Q: The target is a PEGA domain-containing protein from Gammaproteobacteria.

Target sequence: MPIYAIVEDDGTISRVHSTPDLYVEASPDVTDATHYYDRDSREIREKLPAEVSASVDGLTITLVGVPVGALVDIRGHRQQAESDTLTVEVDAPGQYDIRVHGVPRYLDAALTVEV

Starting nanobody, numbered sequentially: QVQLVESGGGLVQPGGSLRLSCAASGSIFEYDTMGWYRQAPGKQRELVAHITDDGSTKYADSVKGRFTISRDNAKNTVYLQMNSLKPEDTAVYYCNEEPQKIRFPGSTYEDEEESWGQGTQVTVSS

This is the structural model for those sequences.
Amino acid sequence: MPIYAIVEDDGTISRVHSTPDLYVEASPDVTDATHYYDRDSREIREKLPAEVSASVDGLTITLVGVPVGALVDIRGHRQQAESDTLTVEVDAPGQYDIRVHGVPRYLDAALTVEV
Amino acid sequence: QVQLVESGGGLVQPGGSLRLSCAASGSIFEYDTMGWYRQAPGKQRELVAHITDDGSTKYADSVKGRFTISRDNAKNTVYLQMNSLKPEDTAVYYCNEEPQKIRFPGSTYEDEEESWGQGTQVTVSS
């Protein structure tokens, strides 16, 4: 659920609510899957590709290029990345589908990794 | 939370057959190792059979050739077909689910614990 700041006429920021008043005019081709609002530039921008890749050593998967703060999903498990690298250990060989999402400026990424 | 519900137990004569079922809920069943254990009065619980996520099976020596474990991932159900039953097969049969372990650094896994059903009685008697 997005968080919004309500800005008063004098510039004072009121308390942040789950239903803020900020509205931004957008072209008809804008979607939440393809665009985000950049507060620094105060513009709607296209999402960046997330260039995530994986390497495997034994039963260890190492993901690199992960957007910091992204959610990483694998077989019902979810972890938020604290850096651009995330290591995950599995207990069996197999094909693992991994989804990386949840950072507004980045497109979702999906990987299939053979362990 | 995973819940396991066994069914199909009962009273049968020696040489008879039964099919046990175990329905699982609340888990990612297709990646788990599923098993059947049994416990006769006054004895320790013992493995009867297990089946891994890729379909590999293992059986106790006392049941090889007579019992068959199988799984249906679409129904989240594991089965035990028991043929040529003997009085020594009399026991409470328990379904077991061992979840796949996936570890992120610093993670805590409550769902890594095995789950057990309440059991179903199988009695083989004349």

The structures and binding effects here are model predictions, so experiments might show something different.

What does Lys101Gln+Phe104Tyr do in the nanobody's CDR3?

A: The pair is predicted to be harmless, with no clear gain, so the parent sequence stays. Position 101 keeps its backbone hydrogen bonds to target Asp91. Tyr104 still lies against target Gln79, Leu86 and Val88, but loses phenylalanine's contacts with Ile74 and His77. Nanobody Pro105 gains packing on target Thr87 and Glu89, which may compensate.

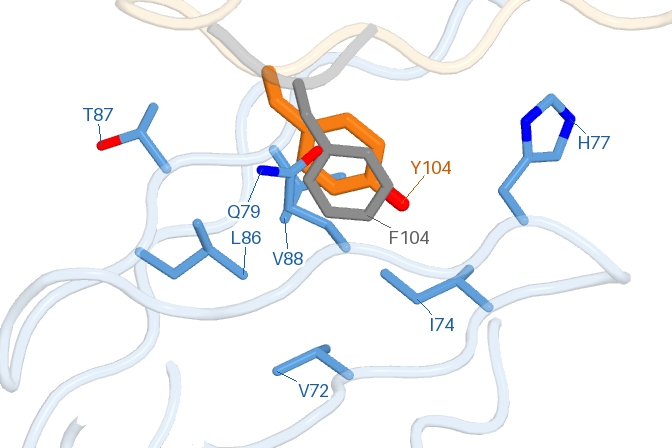
Phe104Tyr near target Ile74, Gln79, Leu86 and Val88, with the old side chain gray, the new one orange and target residues blue. In every panel, a dashed line is a polar contact in that particular model; a bond that most other predictions lack is treated as absent in the text.

Q: What about Ile28Met+Tyr31Pro+Phe104Leu+Tyr109Phe?

A: Predicted affinity falls sharply, and the mutant has no reliable docked position. In the parent sequence, CDR1 residues Ile28 and Tyr31 rest on target Gly76 and Arg75, while Phe104 covers a largely hydrophobic patch. With all these altered together, no single change can be blamed.

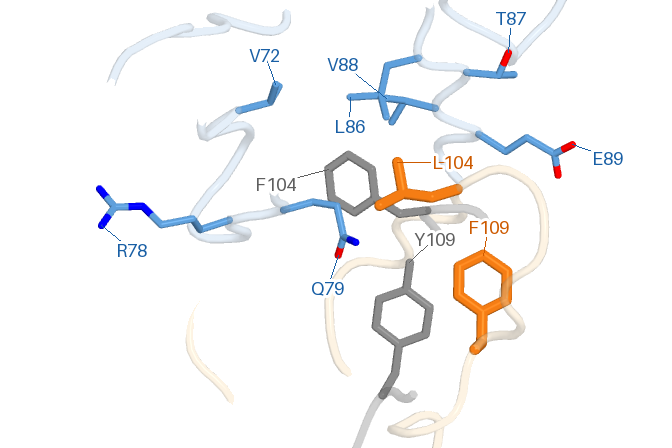
Phe104Leu+Tyr109Phe near target Gln79, Leu86 and Val88.

Q: And Tyr31Leu alone?

A: This is expected to be a much weaker binder, again without a dependable pose. Tyrosine lies against target Arg75. A flat aromatic ring suits arginine's flat, charged end, and branched leucine probably makes a poor substitute.

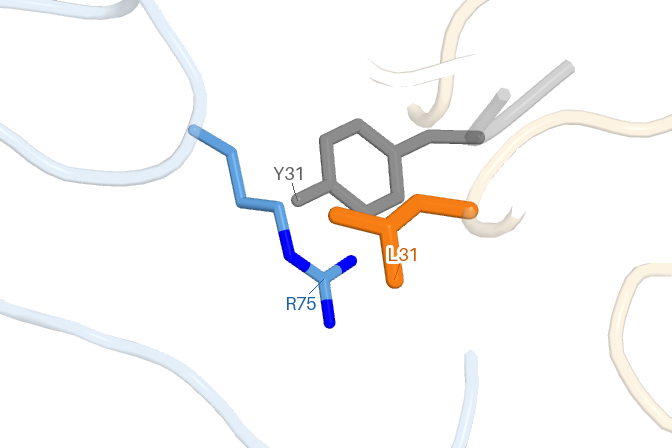
Tyr31Leu beside target Arg75.

Q: How does Pro105Val fare?

A: Predicted affinity rises, and this becomes the parent sequence. Proline only grazes target Thr87, whereas valine forms a backbone-to-backbone hydrogen bond with it and packs against Thr87 and Glu89. Valine has the backbone NH that proline lacks and favors extended conformations, which probably helps CDR3 pair with this target strand.

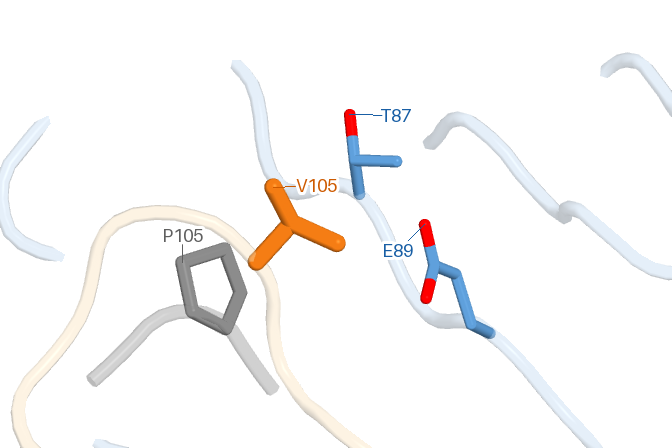
Pro105Val beside target Thr87 and Glu89.

Q: What follows from Asp54Ser+Val105Pro+Glu110Asp+Glu113Asp?

A: The combination is predicted to diminish binding and is dropped. Restoring proline removes the backbone bond to target Thr87 and the packing on Glu89. That is the likely cause, since the other changed positions make no lasting target contact before or after.

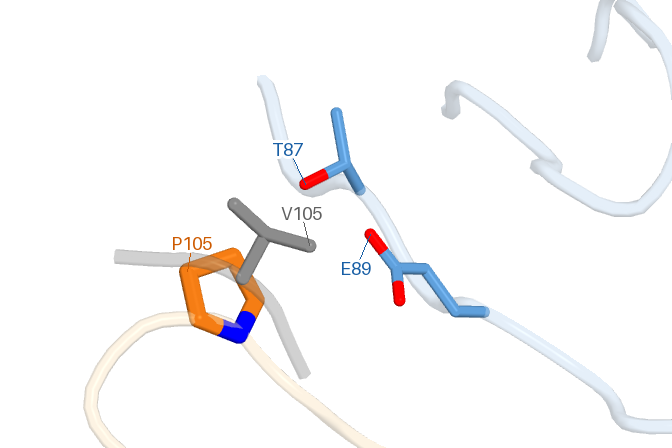
Val105Pro beside target Thr87 and Glu89.

Q: What happens with Tyr31Ser+Arg103Ser?

A: These changes are expected to reduce affinity. Ser31 hardly reaches target Arg75, where tyrosine packs. Ser103 keeps the backbone bond to target Glu89 but loses arginine's salt bridge to it. Either loss could matter. The complex still forms in the model, so a ring at 31 is not an absolute requirement.

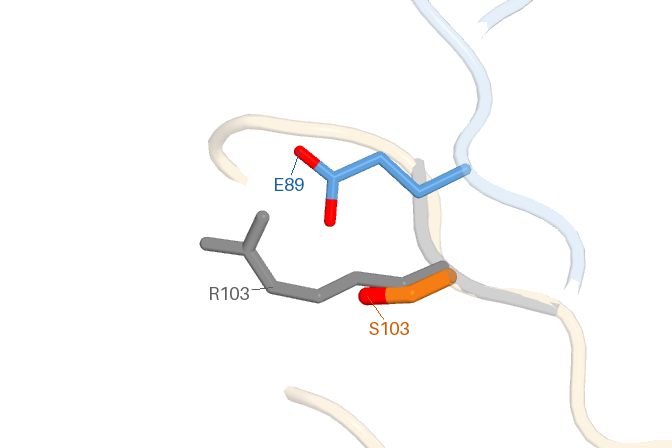
Arg103Ser beside target Glu89.

Q: Does Asp111Ser make a difference?

A: Predicted affinity hardly moves, and the parent sequence stands. Neither residue is in steady contact with the target. Nearby, nanobody Tyr109 gains a hydrogen bond to target His77, without evident benefit.

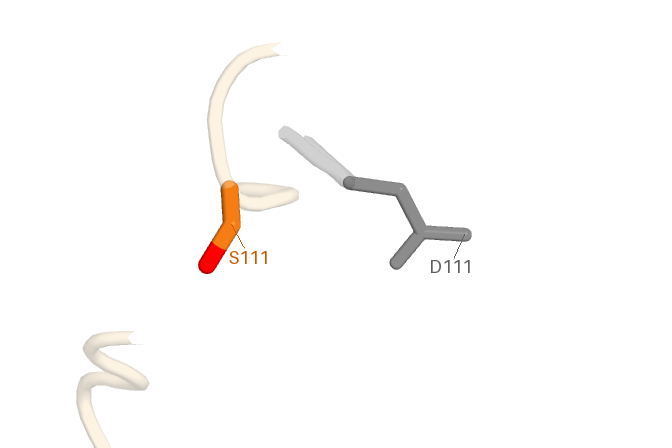
Asp111Ser, with no target residue close enough to be drawn.

Q: And Arg103Tyr?

A: It is predicted to be harmless, but is not adopted. Tyrosine preserves the backbone bond to target Glu89 and packs against that residue in place of the salt bridge, while nanobody Ile28 loses contact with target Gly76. The positive charge therefore seems dispensable, at least when a large side chain replaces it.

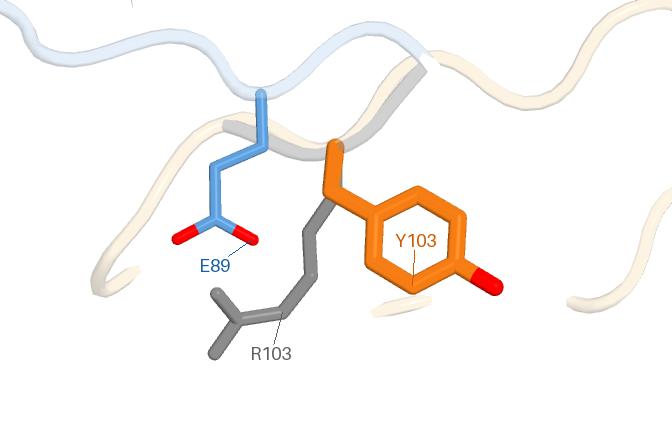
Arg103Tyr beside target Glu89.

Q: What is the effect of Tyr31Arg+Arg103Lys+Phe104Leu+Ser107Gly?

A: The mutant is expected to be a far weaker binder, with no trustworthy placement on the target. Arg31 could repel target Arg75, Leu104 offers less surface than phenylalanine, and Gly107 removes a side chain that rests on target Gln79. Their individual effects cannot be separated.

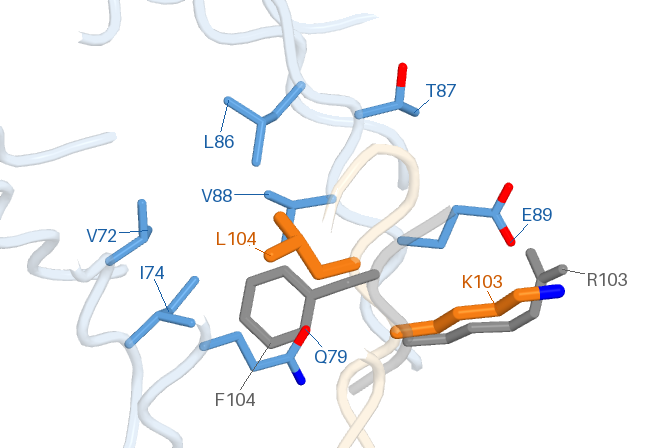
Arg103Lys+Phe104Leu near target Ile74, Leu86, Val88 and Glu89.

Q: How about Tyr31Phe+Thr108Pro+Asp111Ser+Glu112Pro?

A: Together they are predicted to boost binding, and all enter the parent sequence. Phe31 still packs on target Arg75, so tyrosine's hydroxyl appears unnecessary. Pro108 gives up a faint contact with target Gln79, and Ser111 and Pro112 only brush target His77, against which Glu112 packs in the previous model. That histidine gains hydrogen bonds from nanobody Tyr109 and the Gln100 backbone. The prolines may stiffen CDR3 usefully, but no change can take sole credit, and Asp111Ser alone is neutral.

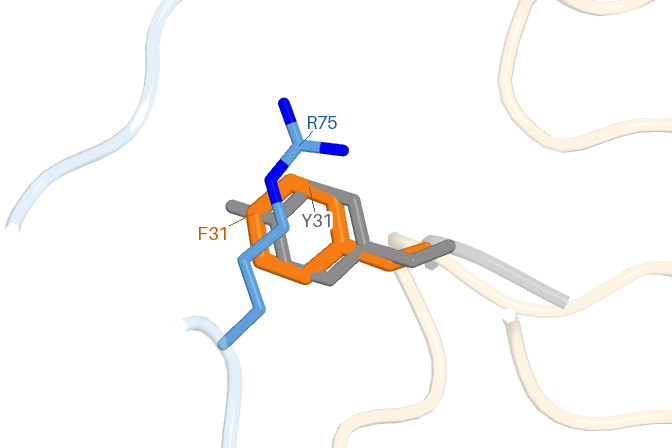
Tyr31Phe beside target Arg75.

Q: What does Ile28Asp+Phe31Gln+Phe104Asn+Val105Thr do?

A: Predicted affinity falls steeply, and no convincing pose remains. Every change trades a hydrophobic side chain for a polar or charged one. Losing the rings against target Arg75 and the Ile74, Leu86 and Val88 patch is a plausible cause, though neither is isolated here.

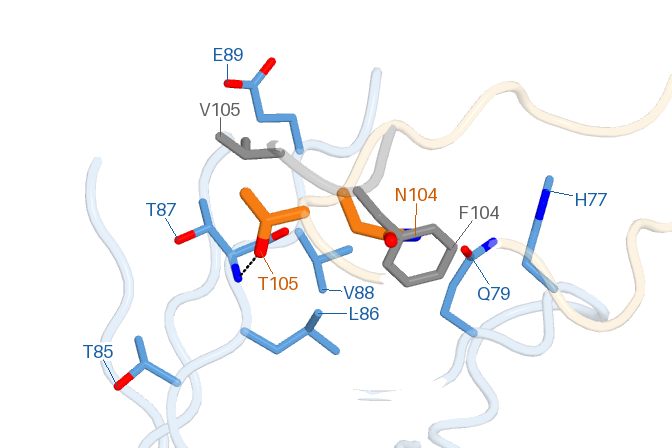
Phe104Asn+Val105Thr near target Leu86, Thr87, Val88 and Glu89.

Q: And Ile28Leu+Ser107Pro?

A: The pair is expected to enhance affinity and is carried forward. Leu28 packs on target Arg75, which isoleucine only skims. Ser107 hydrogen-bonds to target Gln79; Pro107 does so through its backbone and also packs against Gln79 and Glu82. Nanobody Phe104 now reaches target Val72 too, although some bonds elsewhere disappear, including that from Tyr109 to target His77. Closer packing at either changed site could explain the gain.

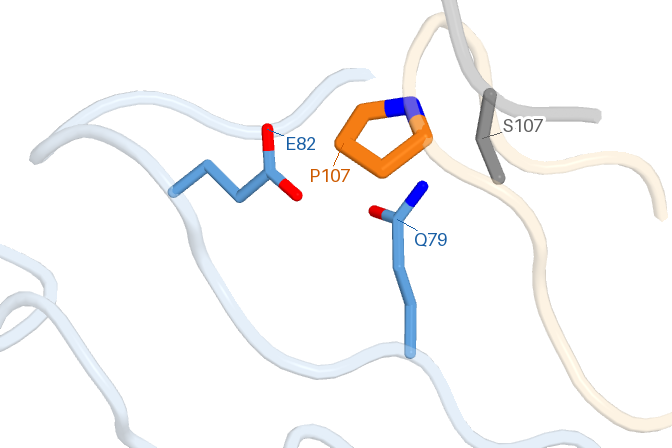
Ser107Pro beside target Gln79 and Glu82.

Q: What about Gly106Pro?

A: Predicted affinity is essentially unchanged, so glycine stays. Pro106 gains a backbone hydrogen bond to target Gln79, which glycine scarcely touches, and so does nanobody Pro108. However, Val105 and Pro107 lose theirs, and Pro107 leaves target Glu82. The loop seems merely to exchange contacts.

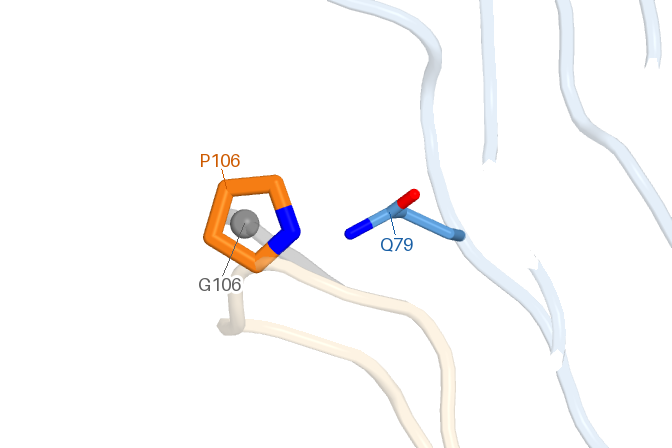
Gly106Pro beside target Gln79.

Q: What happens with Phe104Lys?

A: It is predicted to be very harmful. Phenylalanine nestles among target Val72, Ile74, His77, Arg78, Gln79, Leu86 and Val88, while lysine holds no stable contact at all. Burying a charge in such a hydrophobic site is probably too costly. Nanobody Pro107 also loses its hold on target Gln79 and Glu82.

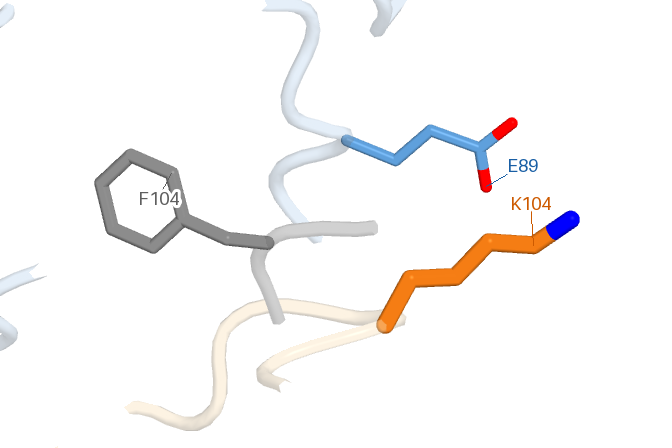
Phe104Lys with target Glu89, the old binder laid onto the new pose.

Q: How does Glu98Lys+Gly106Pro compare?

A: It is expected to bind about as well as the parent sequence, which is retained. Position 98 has no persistent target contact with either charge, and Pro106 reshuffles the bonds to target Gln79 as it does alone.

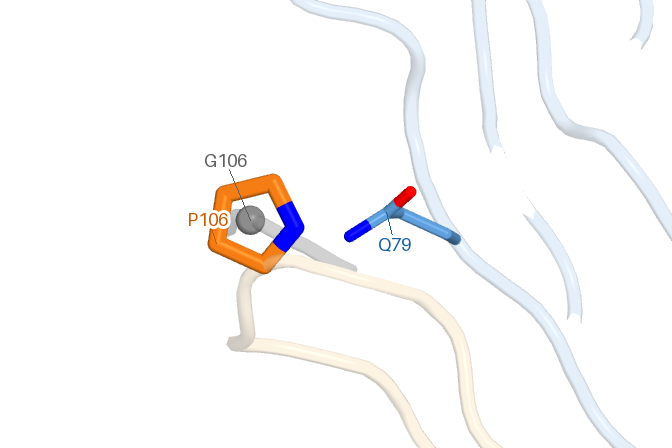
Gly106Pro, from the double mutant, beside target Gln79.

Q: And Phe104Trp?

A: This change is predicted to diminish binding greatly. Tryptophan still contacts target Val72, Ile74, Gln79, Leu86 and Val88, but loses His77 and Arg78, and nanobody Ile102 comes off target Arg75. The larger ring may fit poorly, though these contact losses do not fully explain so large a drop.

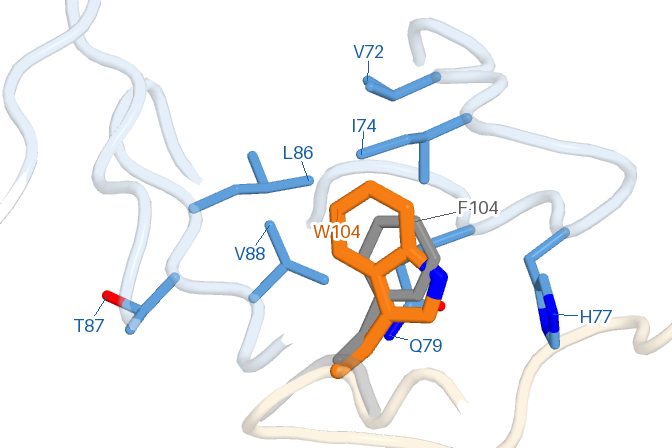
Phe104Trp near target Val72, Ile74, His77, Leu86 and Val88.

Q: What does Tyr109Ser do?

A: It is predicted to be harmless, with no advantage, and is not kept. Serine contacts target Gln79 as tyrosine does, and nanobody Ser111 gains a hydrogen bond to target His77. The ring at 109 apparently contributes little.

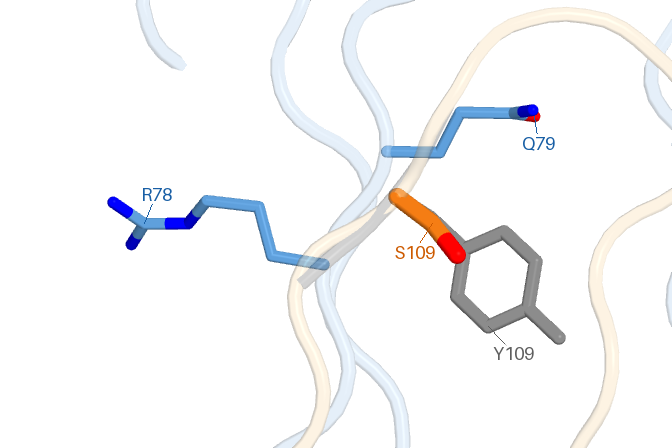
Tyr109Ser near target Arg78 and Gln79.

Q: Which design comes out best overall?

A: The one carrying Ile28Leu+Tyr31Phe+Pro105Val+Ser107Pro+Thr108Pro+Asp111Ser+Glu112Pro. It is expected to be a much stronger binder than the starting nanobody, and its interface is confidently modelled.

Its sequence: QVQLVESGGGLVQPGGSLRLSCAASGSLFEFDTMGWYRQAPGKQRELVAHITDDGSTKYADSVKGRFTISRDNAKNTVYLQMNSLKPEDTAVYYCNEEPQKIRFVGPPYESPEESWGQGTQVTVSS

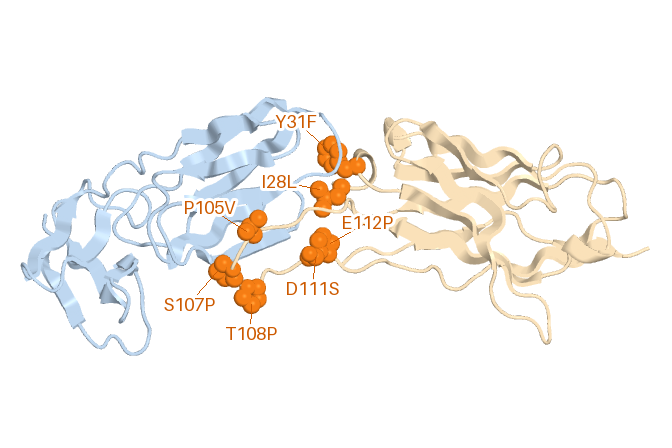
The whole final complex, with the target pale blue, the binder pale orange and side chains that differ from the start as orange spheres.

Q: What does this target want from a binder?

A: The predictions favor an extended CDR3 whose backbone bonds to target Asp91, Glu89 and Thr87 through nanobody positions 101, 103 and 105. Position 105 prefers valine to proline, while 103 accepts arginine or tyrosine. Phe104 anchors the loop among target Val72, Ile74, Leu86 and Val88, with tyrosine tolerated in an earlier background. Nanobody Ile102 packs alongside and Gln100 hydrogen-bonds to target Arg75, Asp91 and Tyr96, though neither is varied.

In CDR1, the predictions favor phenylalanine or tyrosine at 31 against target Arg75. Leu28 and the prolines at 107, 108 and 112 appear helpful, but only as parts of combinations. Positions 98, 106, 109 and 111 look tolerant. The clearest things to avoid, on these predictions, are leucine at 31, proline at 105, and lysine or tryptophan at 104.